The starting design is a 67-residue minibinder that lays two helices against its target, a large polyvalent protein-associated domain-containing protein from Bacillota. All structures and binding effects here are computed predictions, not measurements.

Target sequence: MNENAKTKLVLEYTGMDDFSCPVYKDQFGKLWKDIDLGKEPEPNLYSLSFNHIDGEPSHPIQQEYTFHPAPYQRSSYEFEYRMLSKLQSDCEYYLGYGNRSPSILCNHSVQNHIARMKELWNGFPTDQKPEWLTWEQLLQYEKVMTETGIPVKNCSD

Starting binder sequence: MFFDLSGFTEMQRKYLLRLYEKAESYKREIAEAAENGDEFLADMLESQLERLYYKIKQLYESYPQEQ

Computed backbone of the complex, before any changes:
């Protein structure tokens, strides 16, 4: 008897795609997308073309499954999470490939960009703060982005 | 915006309708952001709405239609 054919899938919510579909990963690394966009009590899960988050829904899940630690829960802050995530990505671009050009930042300003991120972060209830961005990380972005930076090590002591 | 969905499978039709619902939600949020004078928020929402409409159009054009 093939034990894998009887294996119940264990699904971990991994985030949303760009179009608000919750995405789950099973214990074998396969991705599943809820094409009901989290609007139903039970997700409507489909496998993804090329097993990529950008893949289109392909085949309905046939296996029994459970969630660990928990399924995606709809949040009244769904848009705010996505907005804050985009602002964080803009910080990463500014610090990396953007070469500290403020053109991608809110109002072309580090100060305004960070202020917007702080506003969003503070707007979340304590039990709904994003796990992927702590207040300390936000302050670290502020610190690093406002520094003039020293591009080379100055060890001439 | 309305597309004829009569030739699509139940999955395709449900998925497209969910995306349409999301687009309508964005439109309401854009109106609120504009009323509040938050131009940055309104611009971000409009960008998301444009991407969503493009996705809906791509799906509509790519789904095979049953006879």
């Amino acid at each position: 008897m093939n034990e894998n054919a009887k294996t119940k899938l264990v699904l971990e919510y991994t985030g949303m795609d760009d179009f608000s579909c919750p995405v789950y990963k099973d214990q074998f690394g396969k991705l599943w997308k809820d094409i009901d966009l989290g609007k139903e009590p039970e997700p409507n899960l489909y496998s993804l073309s090329f097993n990529h988050i950008d893949g289109e829904p392909s085949h309905p899940i046939q296996q029994e499954y459970t969630f660990h630690p928990a399924p995606y829960q709809r949040s009244s802050y769904e848009f705010e999470y996505r907005m804050l995530s985009k602002l964080q990505s803009d910080c990463e671009y500014y610090l990396g490939y953007g070469n500290r050009s403020p053109s991608i930042l809110c109002n072309h300003s580090v100060q305004n960009h960070i202020a917007r991120m702080k506003e969003l972060w503070n707007g979340f209830p304590t039990d709904q703060k994003p796990e992927w961005l702590t207040w300390e990380q936000l302050l670290q972005y502020e610190k690093v982005m406002t520094e003039t930076g020293i591009p080379v090590k100055n060890c001439s002591d | 915006m309305f597309f004829d969905l009569s030739g699509f499978t139940e999955m395709q039709r449900k998925y497209l309708l969910r995306l349409y619902e999301k687009a309508e939600s964005y439109k309401r949020e854009i109106a609120e952001a504009a009323e509040n004078g938050d131009e940055f928020l309104a611009d971000m929402l409009e960008s998301q709405l444009e991407r969503l409409y493009y996705k809906i159009k791509q799906l509509y054009e790519s789904y095979p239609q049953e006879q």

On the binder's first helix, Met11 and Tyr15 rest against the target's Ile35, while Lys14, Arg18 and Glu21 form salt bridges along the target loop from Asp36 to Glu40. On the second, Phe40, Leu41, Met44 and Leu45 cover a helical target patch around Phe79, Met83 and Leu87, and Lys55 reaches the target's Phe19 and Glu56. Each variant is built from, and compared with, the best design so far: the incumbent.

## Variant 1: position 11

Is proline in place of Met11 expected to give a stronger binder, a weaker binder or no change?

Prediction: A weaker binder. Met11 nestles against the target's Ile35 and Tyr46, whereas the variant cannot be placed reliably. Proline probably lacks the reach for this hydrophobic contact and may disturb the helix. The starting design stays.

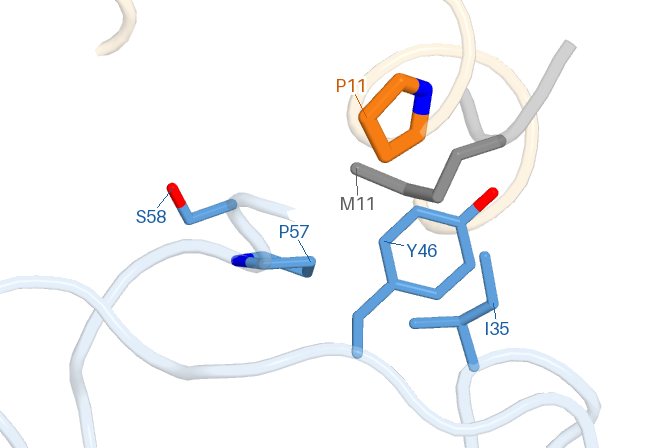
Proline in place of Met11 near target Ile35 and Tyr46, with the old side chain gray, the new one orange and target residues blue. Dashes in these pictures mark polar contacts in a single prediction; the text goes by what most predictions agree on, which may be fewer bonds.

## Variant 2: position 15

How does arginine in place of Tyr15 alter the modelled interaction?

Prediction: It leaves it about the same. Tyrosine lies against the target's Cys21, Ile35 and Pro57. Arginine keeps Pro57 and pairs with Glu56, but approaches the target's positive Lys33. Gains and losses may cancel, and the mutation is not kept.

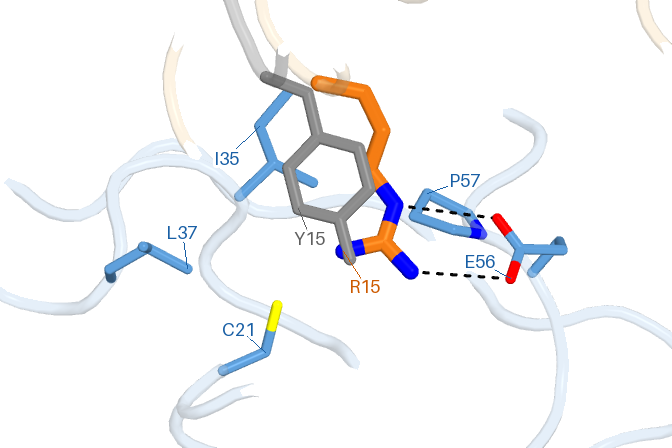
Arginine in place of Tyr15, near target Ile35, Glu56 and Pro57.

## Variant 3: positions 14 and 26

What is the computed effect of arginine in place of Lys14 and alanine in place of Tyr26?

Prediction: Favourable, as binding improves. Lysine pairs with the target's Asp36, while arginine's broader charged group spans Asp36 and Glu40. Alanine gives up only a glancing contact with target Arg82, and binder Arg51 loses its salt bridge to Asp18. Arginine plausibly helps, though neither mutation is tested alone. Both enter the incumbent.

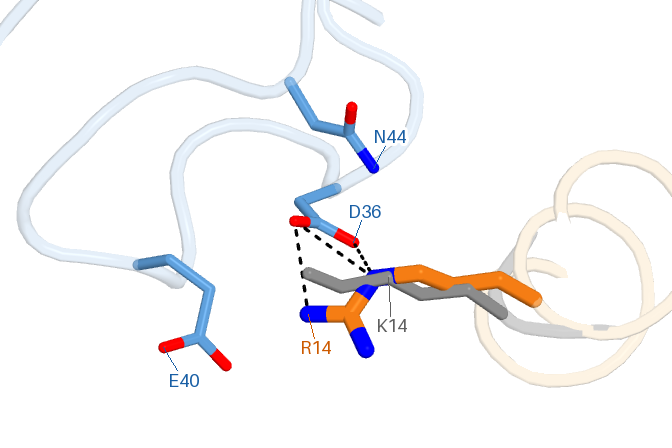
Arginine in place of Lys14, near target Asp36 and Glu40.

## Variant 4: positions 19, 55 and 63

How would you describe the impact of isoleucine in place of Leu19, tryptophan in place of Lys55 and lysine in place of Tyr63?

Prediction: Negative, most likely. Lys55 lies on the target's Phe19, which Leu19 only grazes, and Tyr63 has no lasting contact. The variant finds no dependable pose, so blame cannot be assigned. The incumbent stands.

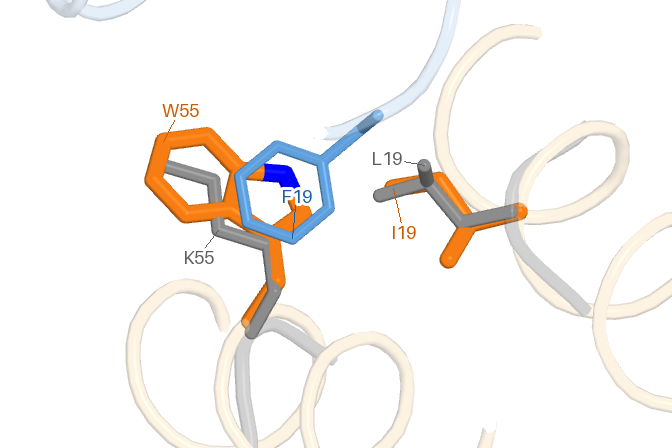
Tryptophan in place of Lys55 and isoleucine in place of Leu19 near target Phe19, laid onto the earlier pose.

## Variant 5: positions 14 and 39

Suppose the binder has tyrosine in place of both Arg14 and Glu39. What happens to binding?

Prediction: It probably weakens greatly. Arg14 pairs with the target's Asp36 and Glu40, while Glu39 merely brushes Asn107. No reliable pose emerges. Removing a positive charge from an acidic loop is the likelier cause, and both mutations are dropped.

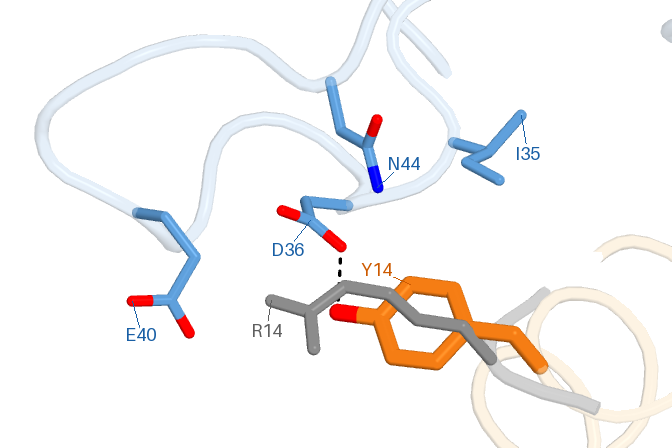
Tyrosine in place of Arg14, near target Asp36 and Glu40.

## Variant 6: positions 18, 45 and 48

With asparagine in place of Arg18, glutamate in place of Leu45 and aspartate in place of Gln48, do we lose predicted affinity?

Prediction: No, we gain it. Arg18's salt bridges to the target's Asp36 and Glu40 give way to hydrogen bonds from asparagine to Asp36 and the Ile35 backbone. Glu45 keeps leucine's contact with target Phe79 and pairs with Arg82. Asp48 also pairs with Arg82, which glutamine only skimmed. Either site could explain the gain, and the whole set is carried forward.

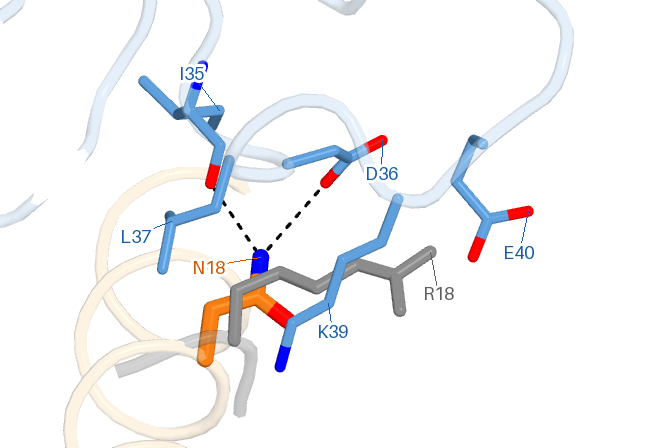
Asparagine in place of Arg18, near target Ile35 and Asp36.

## Variant 7: position 22

Does leucine in place of Lys22 make the modelled binder stronger, weaker or no different?

Prediction: Weaker. Both side chains touch the target's Leu37, but only lysine hydrogen-bonds to Ser20. That polar contact seems to outweigh lysine's unfavourable closeness to target Arg82. Lys22 stays.

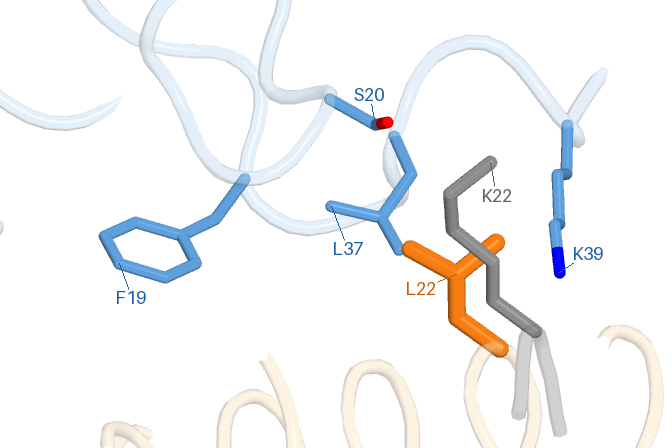
Leucine in place of Lys22, near target Ser20 and Leu37.

## Variant 8: position 48

How does methionine in place of Asp48 change the computed interaction?

Prediction: It is essentially unaltered. The salt bridge to the target's Arg82 goes, and methionine only skims Asp18 and Arg82. The bridge looks dispensable, perhaps because binder Glu45 can serve the same arginine. The incumbent keeps Asp48.

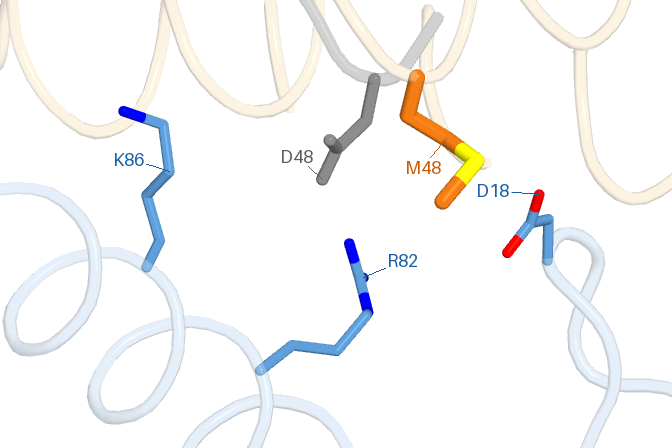
Methionine in place of Asp48, near target Asp18 and Arg82.

## Variant 9: positions 22 and 55

How would you characterise glutamate in place of both Lys22 and Lys55?

Prediction: Strongly unfavourable for modelled binding. Glu22 gains a salt bridge to the target's Lys39 but loses the Ser20 hydrogen bond. Glu55 still touches target Phe19 but cannot pair with Glu56. The pose shifts, and binder Met11 leaves Ile35. Either charge reversal could be responsible, and neither is kept.

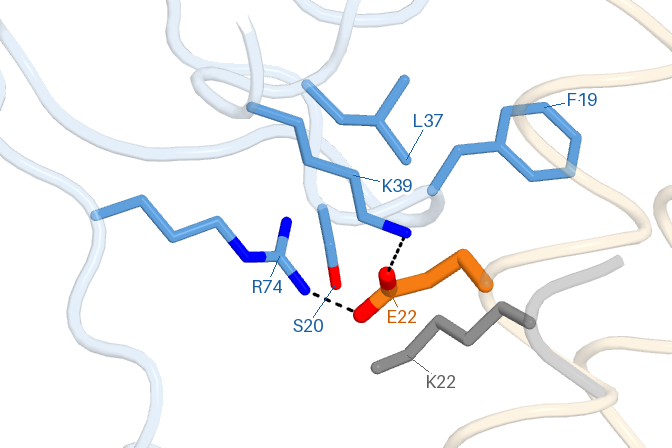
Glutamate in place of Lys22, near target Ser20, Leu37 and Lys39.

## Variant 10: positions 41 and 55

What impact do you expect from methionine in place of Leu41 and arginine in place of Lys55?

Prediction: Very negative, most likely. Methionine covers the target's Phe79 and Met83, as leucine does. Arginine stays on Phe19 but, despite its charge, loses the salt bridge to Glu56. That points tentatively to position 55. The incumbent is unchanged.

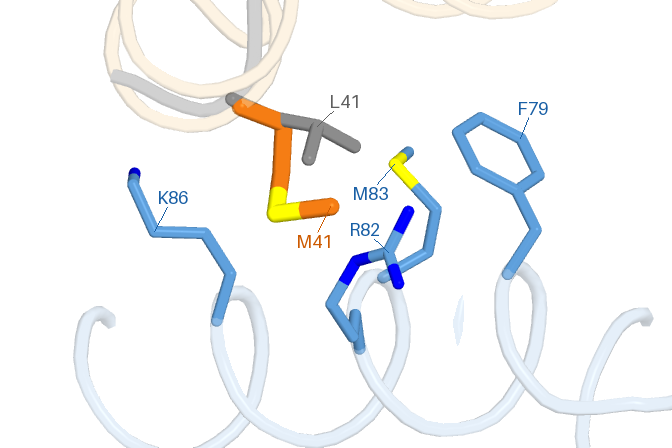
Methionine in place of Leu41 near target Phe79 and Met83, with the old binder laid onto the new pose.

## Variant 11: position 64

Suppose we introduce lysine in place of Pro64. What happens to binding?

Prediction: It likely improves. Neither residue holds a contact with the target, and binder Leu52 even slips off Phe19, so the contacts do not explain the gain. Removing proline may steady the end of the second helix. This variant becomes the incumbent.

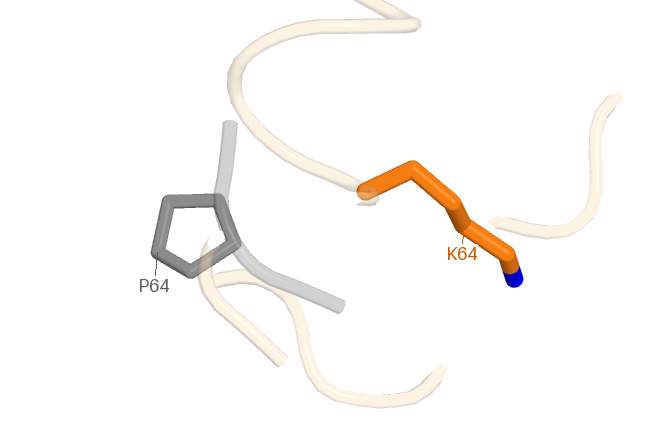
Lysine in place of Pro64, with the old binder laid onto the new pose and no target residue close enough to draw.

## Variant 12: positions 41 and 51

With methionine in place of Leu41 and lysine in place of Arg51, does computed affinity fall?

Prediction: No, it is roughly kept. Methionine preserves the contact with the target's Met83, and both residues at 51 only graze the target around Phe19. This tolerance of methionine adds suspicion to Arg55 in variant 10. Neither mutation is adopted.

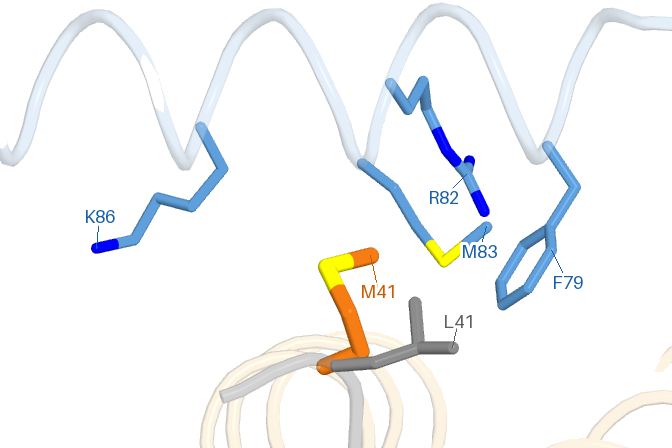
Methionine in place of Leu41 near target Phe79 and Met83, with the old binder laid onto the new pose.

## Variant 13: positions 29 and 52

Where do aspartate in place of Glu29 and methionine in place of Leu52 belong: stronger predicted binder, weaker or no change?

Prediction: Weaker. The new residues sit more closely on the target's Phe79 and Phe19, respectively. However, the pose shifts, taking binder Lys22 off Ser20 and Met44 off Met83. Closer local packing apparently costs contacts elsewhere, and the incumbent holds.

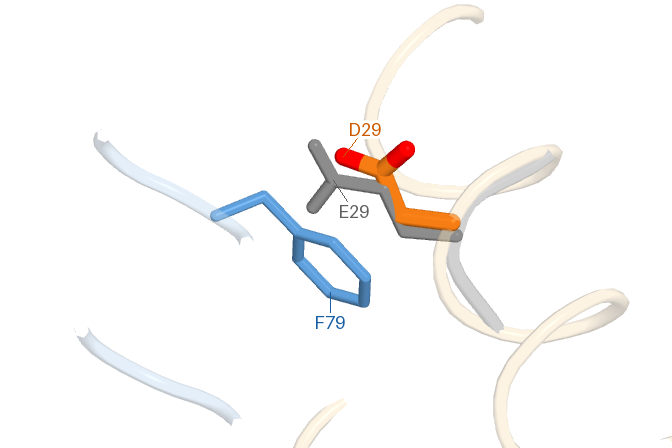
Aspartate in place of Glu29 near target Phe79, with the old binder laid onto the new pose.

## Variant 14: positions 18 and 40

How do tryptophan in place of Asn18 and isoleucine in place of Phe40 alter the modelled interaction?

Prediction: It is greatly diminished. Tryptophan spreads over the target loop and still hydrogen-bonds to Asp36, but loses the bond to Ile35's backbone. Isoleucine trades the target's Cys106 for Lys86 and Ile104. Other salt bridges rearrange, with binder Asp38 leaving Arg116, and Met44 comes off Met83. Either change in shape may unsettle the fit, and both are discarded.

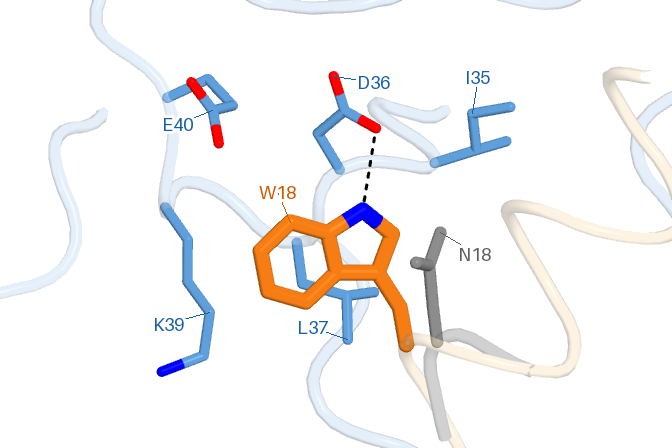
Tryptophan in place of Asn18, near target Ile35, Asp36, Leu37, Lys39 and Glu40.

## Variant 15: position 36

What is the computed effect of alanine in place of the binder's Asn36?

Prediction: Neutral, with binding about the same. Neither side chain engages the target, and binder Leu52's return to Phe19 brings no evident benefit. Asn36 stays.

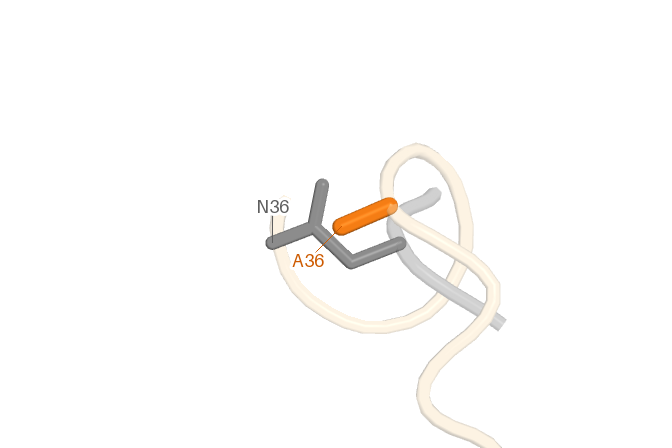
Alanine in place of Asn36, with no target residue close enough to draw.

## Variant 16: positions 25 and 29

How would you describe the impact of glutamate in place of Ser25 and leucine in place of Glu29?

Prediction: Positive, most likely. Position 25 stays clear of the target, and Leu29 only skims Phe79, as glutamate did, along with Arg82. Elsewhere, binder Arg51 hydrogen-bonds to the backbone of target Asp18, and Lys22 no longer sits near Arg82. The benefit may be indirect, perhaps from residues that favour a helix. Both join the incumbent.

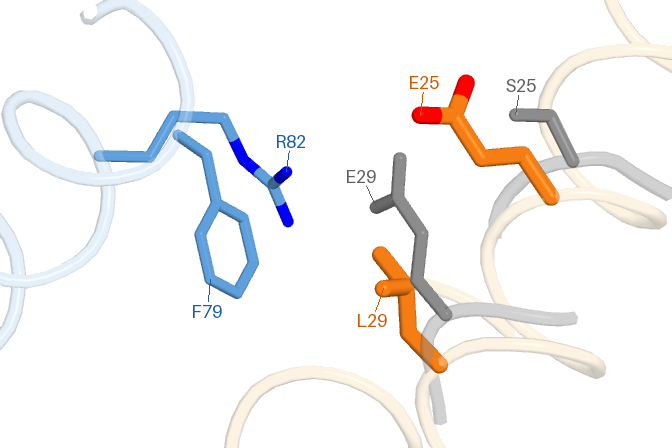
Leucine in place of Glu29 and glutamate in place of Ser25, near target Phe79 and Arg82.

## Variant 17: positions 41, 46 and 53

Suppose we introduce methionine in place of Leu41, alanine in place of Glu46 and glutamate in place of Tyr53. What happens to binding?

Prediction: Probably little change. Methionine matches leucine's contacts with the target's Phe79 and Met83, and the other positions make no lasting contact before or after. The incumbent remains.

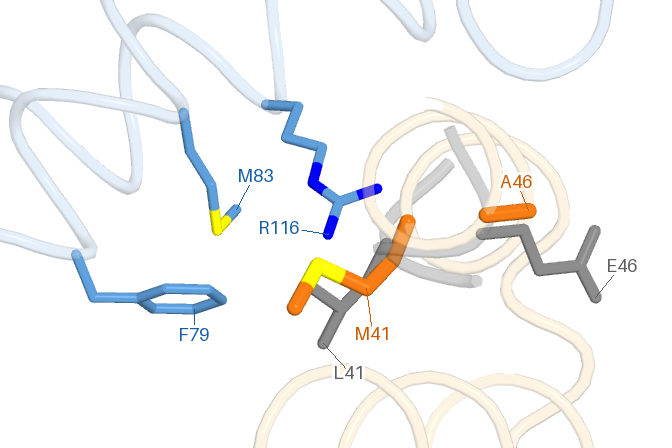
Methionine in place of Leu41 and alanine in place of Glu46, with target Phe79, Met83 and Arg116.

## Variant 18: positions 26, 45 and 51

With tyrosine in place of Ala26, alanine in place of Glu45 and lysine in place of Arg51, do we lose predicted affinity?

Prediction: No, it is about level. Tyrosine gains contact with the target's Phe79, while alanine forfeits the Arg82 salt bridge and lysine the Asp18 backbone bond. Binder Lys22 leaves Ser20 and pairs with Glu78. These exchanges may offset each other, and none is adopted.

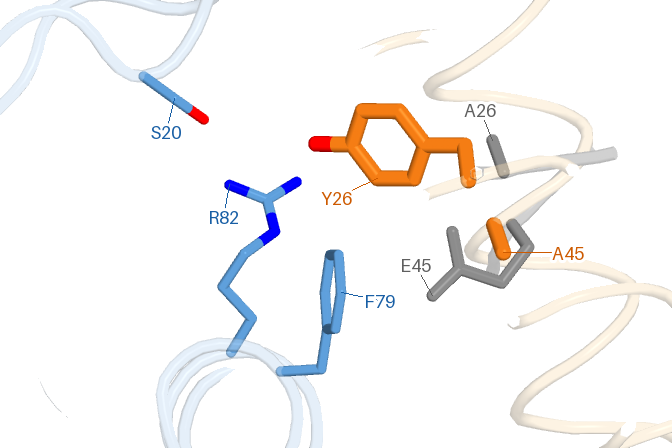
Tyrosine in place of Ala26 and alanine in place of Glu45, with target Ser20, Phe79 and Arg82.

## The overall best design

Variant 16 is the best, carrying Arg14, Asn18, Glu25, Ala26, Leu29, Glu45, Asp48 and Lys64. Its interface is modelled confidently, and it is predicted to bind far better than the starting design.

Final sequence: MFFDLSGFTEMQRRYLLNLYEKAEEAKRLIAEAAENGDEFLADMEESDLERLYYKIKQLYESYKQEQ

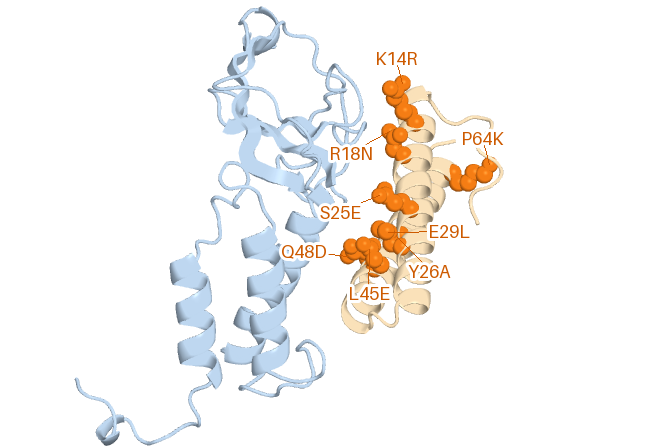
The whole final complex, with the target pale blue, the binder pale orange and side chains that differ from the start as orange spheres.

## What this target wants

On the first helix, the predictions favour hydrophobic Met11 against the target's Ile35 and Tyr46, positive Arg14 beside Asp36, and small, polar Asn18 bonding to the same loop. Lysine suits position 22, within reach of target Ser20, while position 15 accepts tyrosine or arginine.

On the second helix, they favour hydrophobic Phe40, Leu41 and Met44 over the target patch from Phe79 to Leu87, with methionine tolerated at 41. Acids at 45 and 48 complement target Arg82, though either appears replaceable when the other remains. Lys55 fits between the target's Phe19 and Glu56, and lysine outperforms proline at 64.

The predictions argue against proline at 11 and leucine at 22. With less certainty, since these come in combinations, they also discourage tyrosine at 14, tryptophan at 18, glutamate at 22, isoleucine at 40 and replacing Lys55. Added contacts that displace the established pose bring no predicted gain.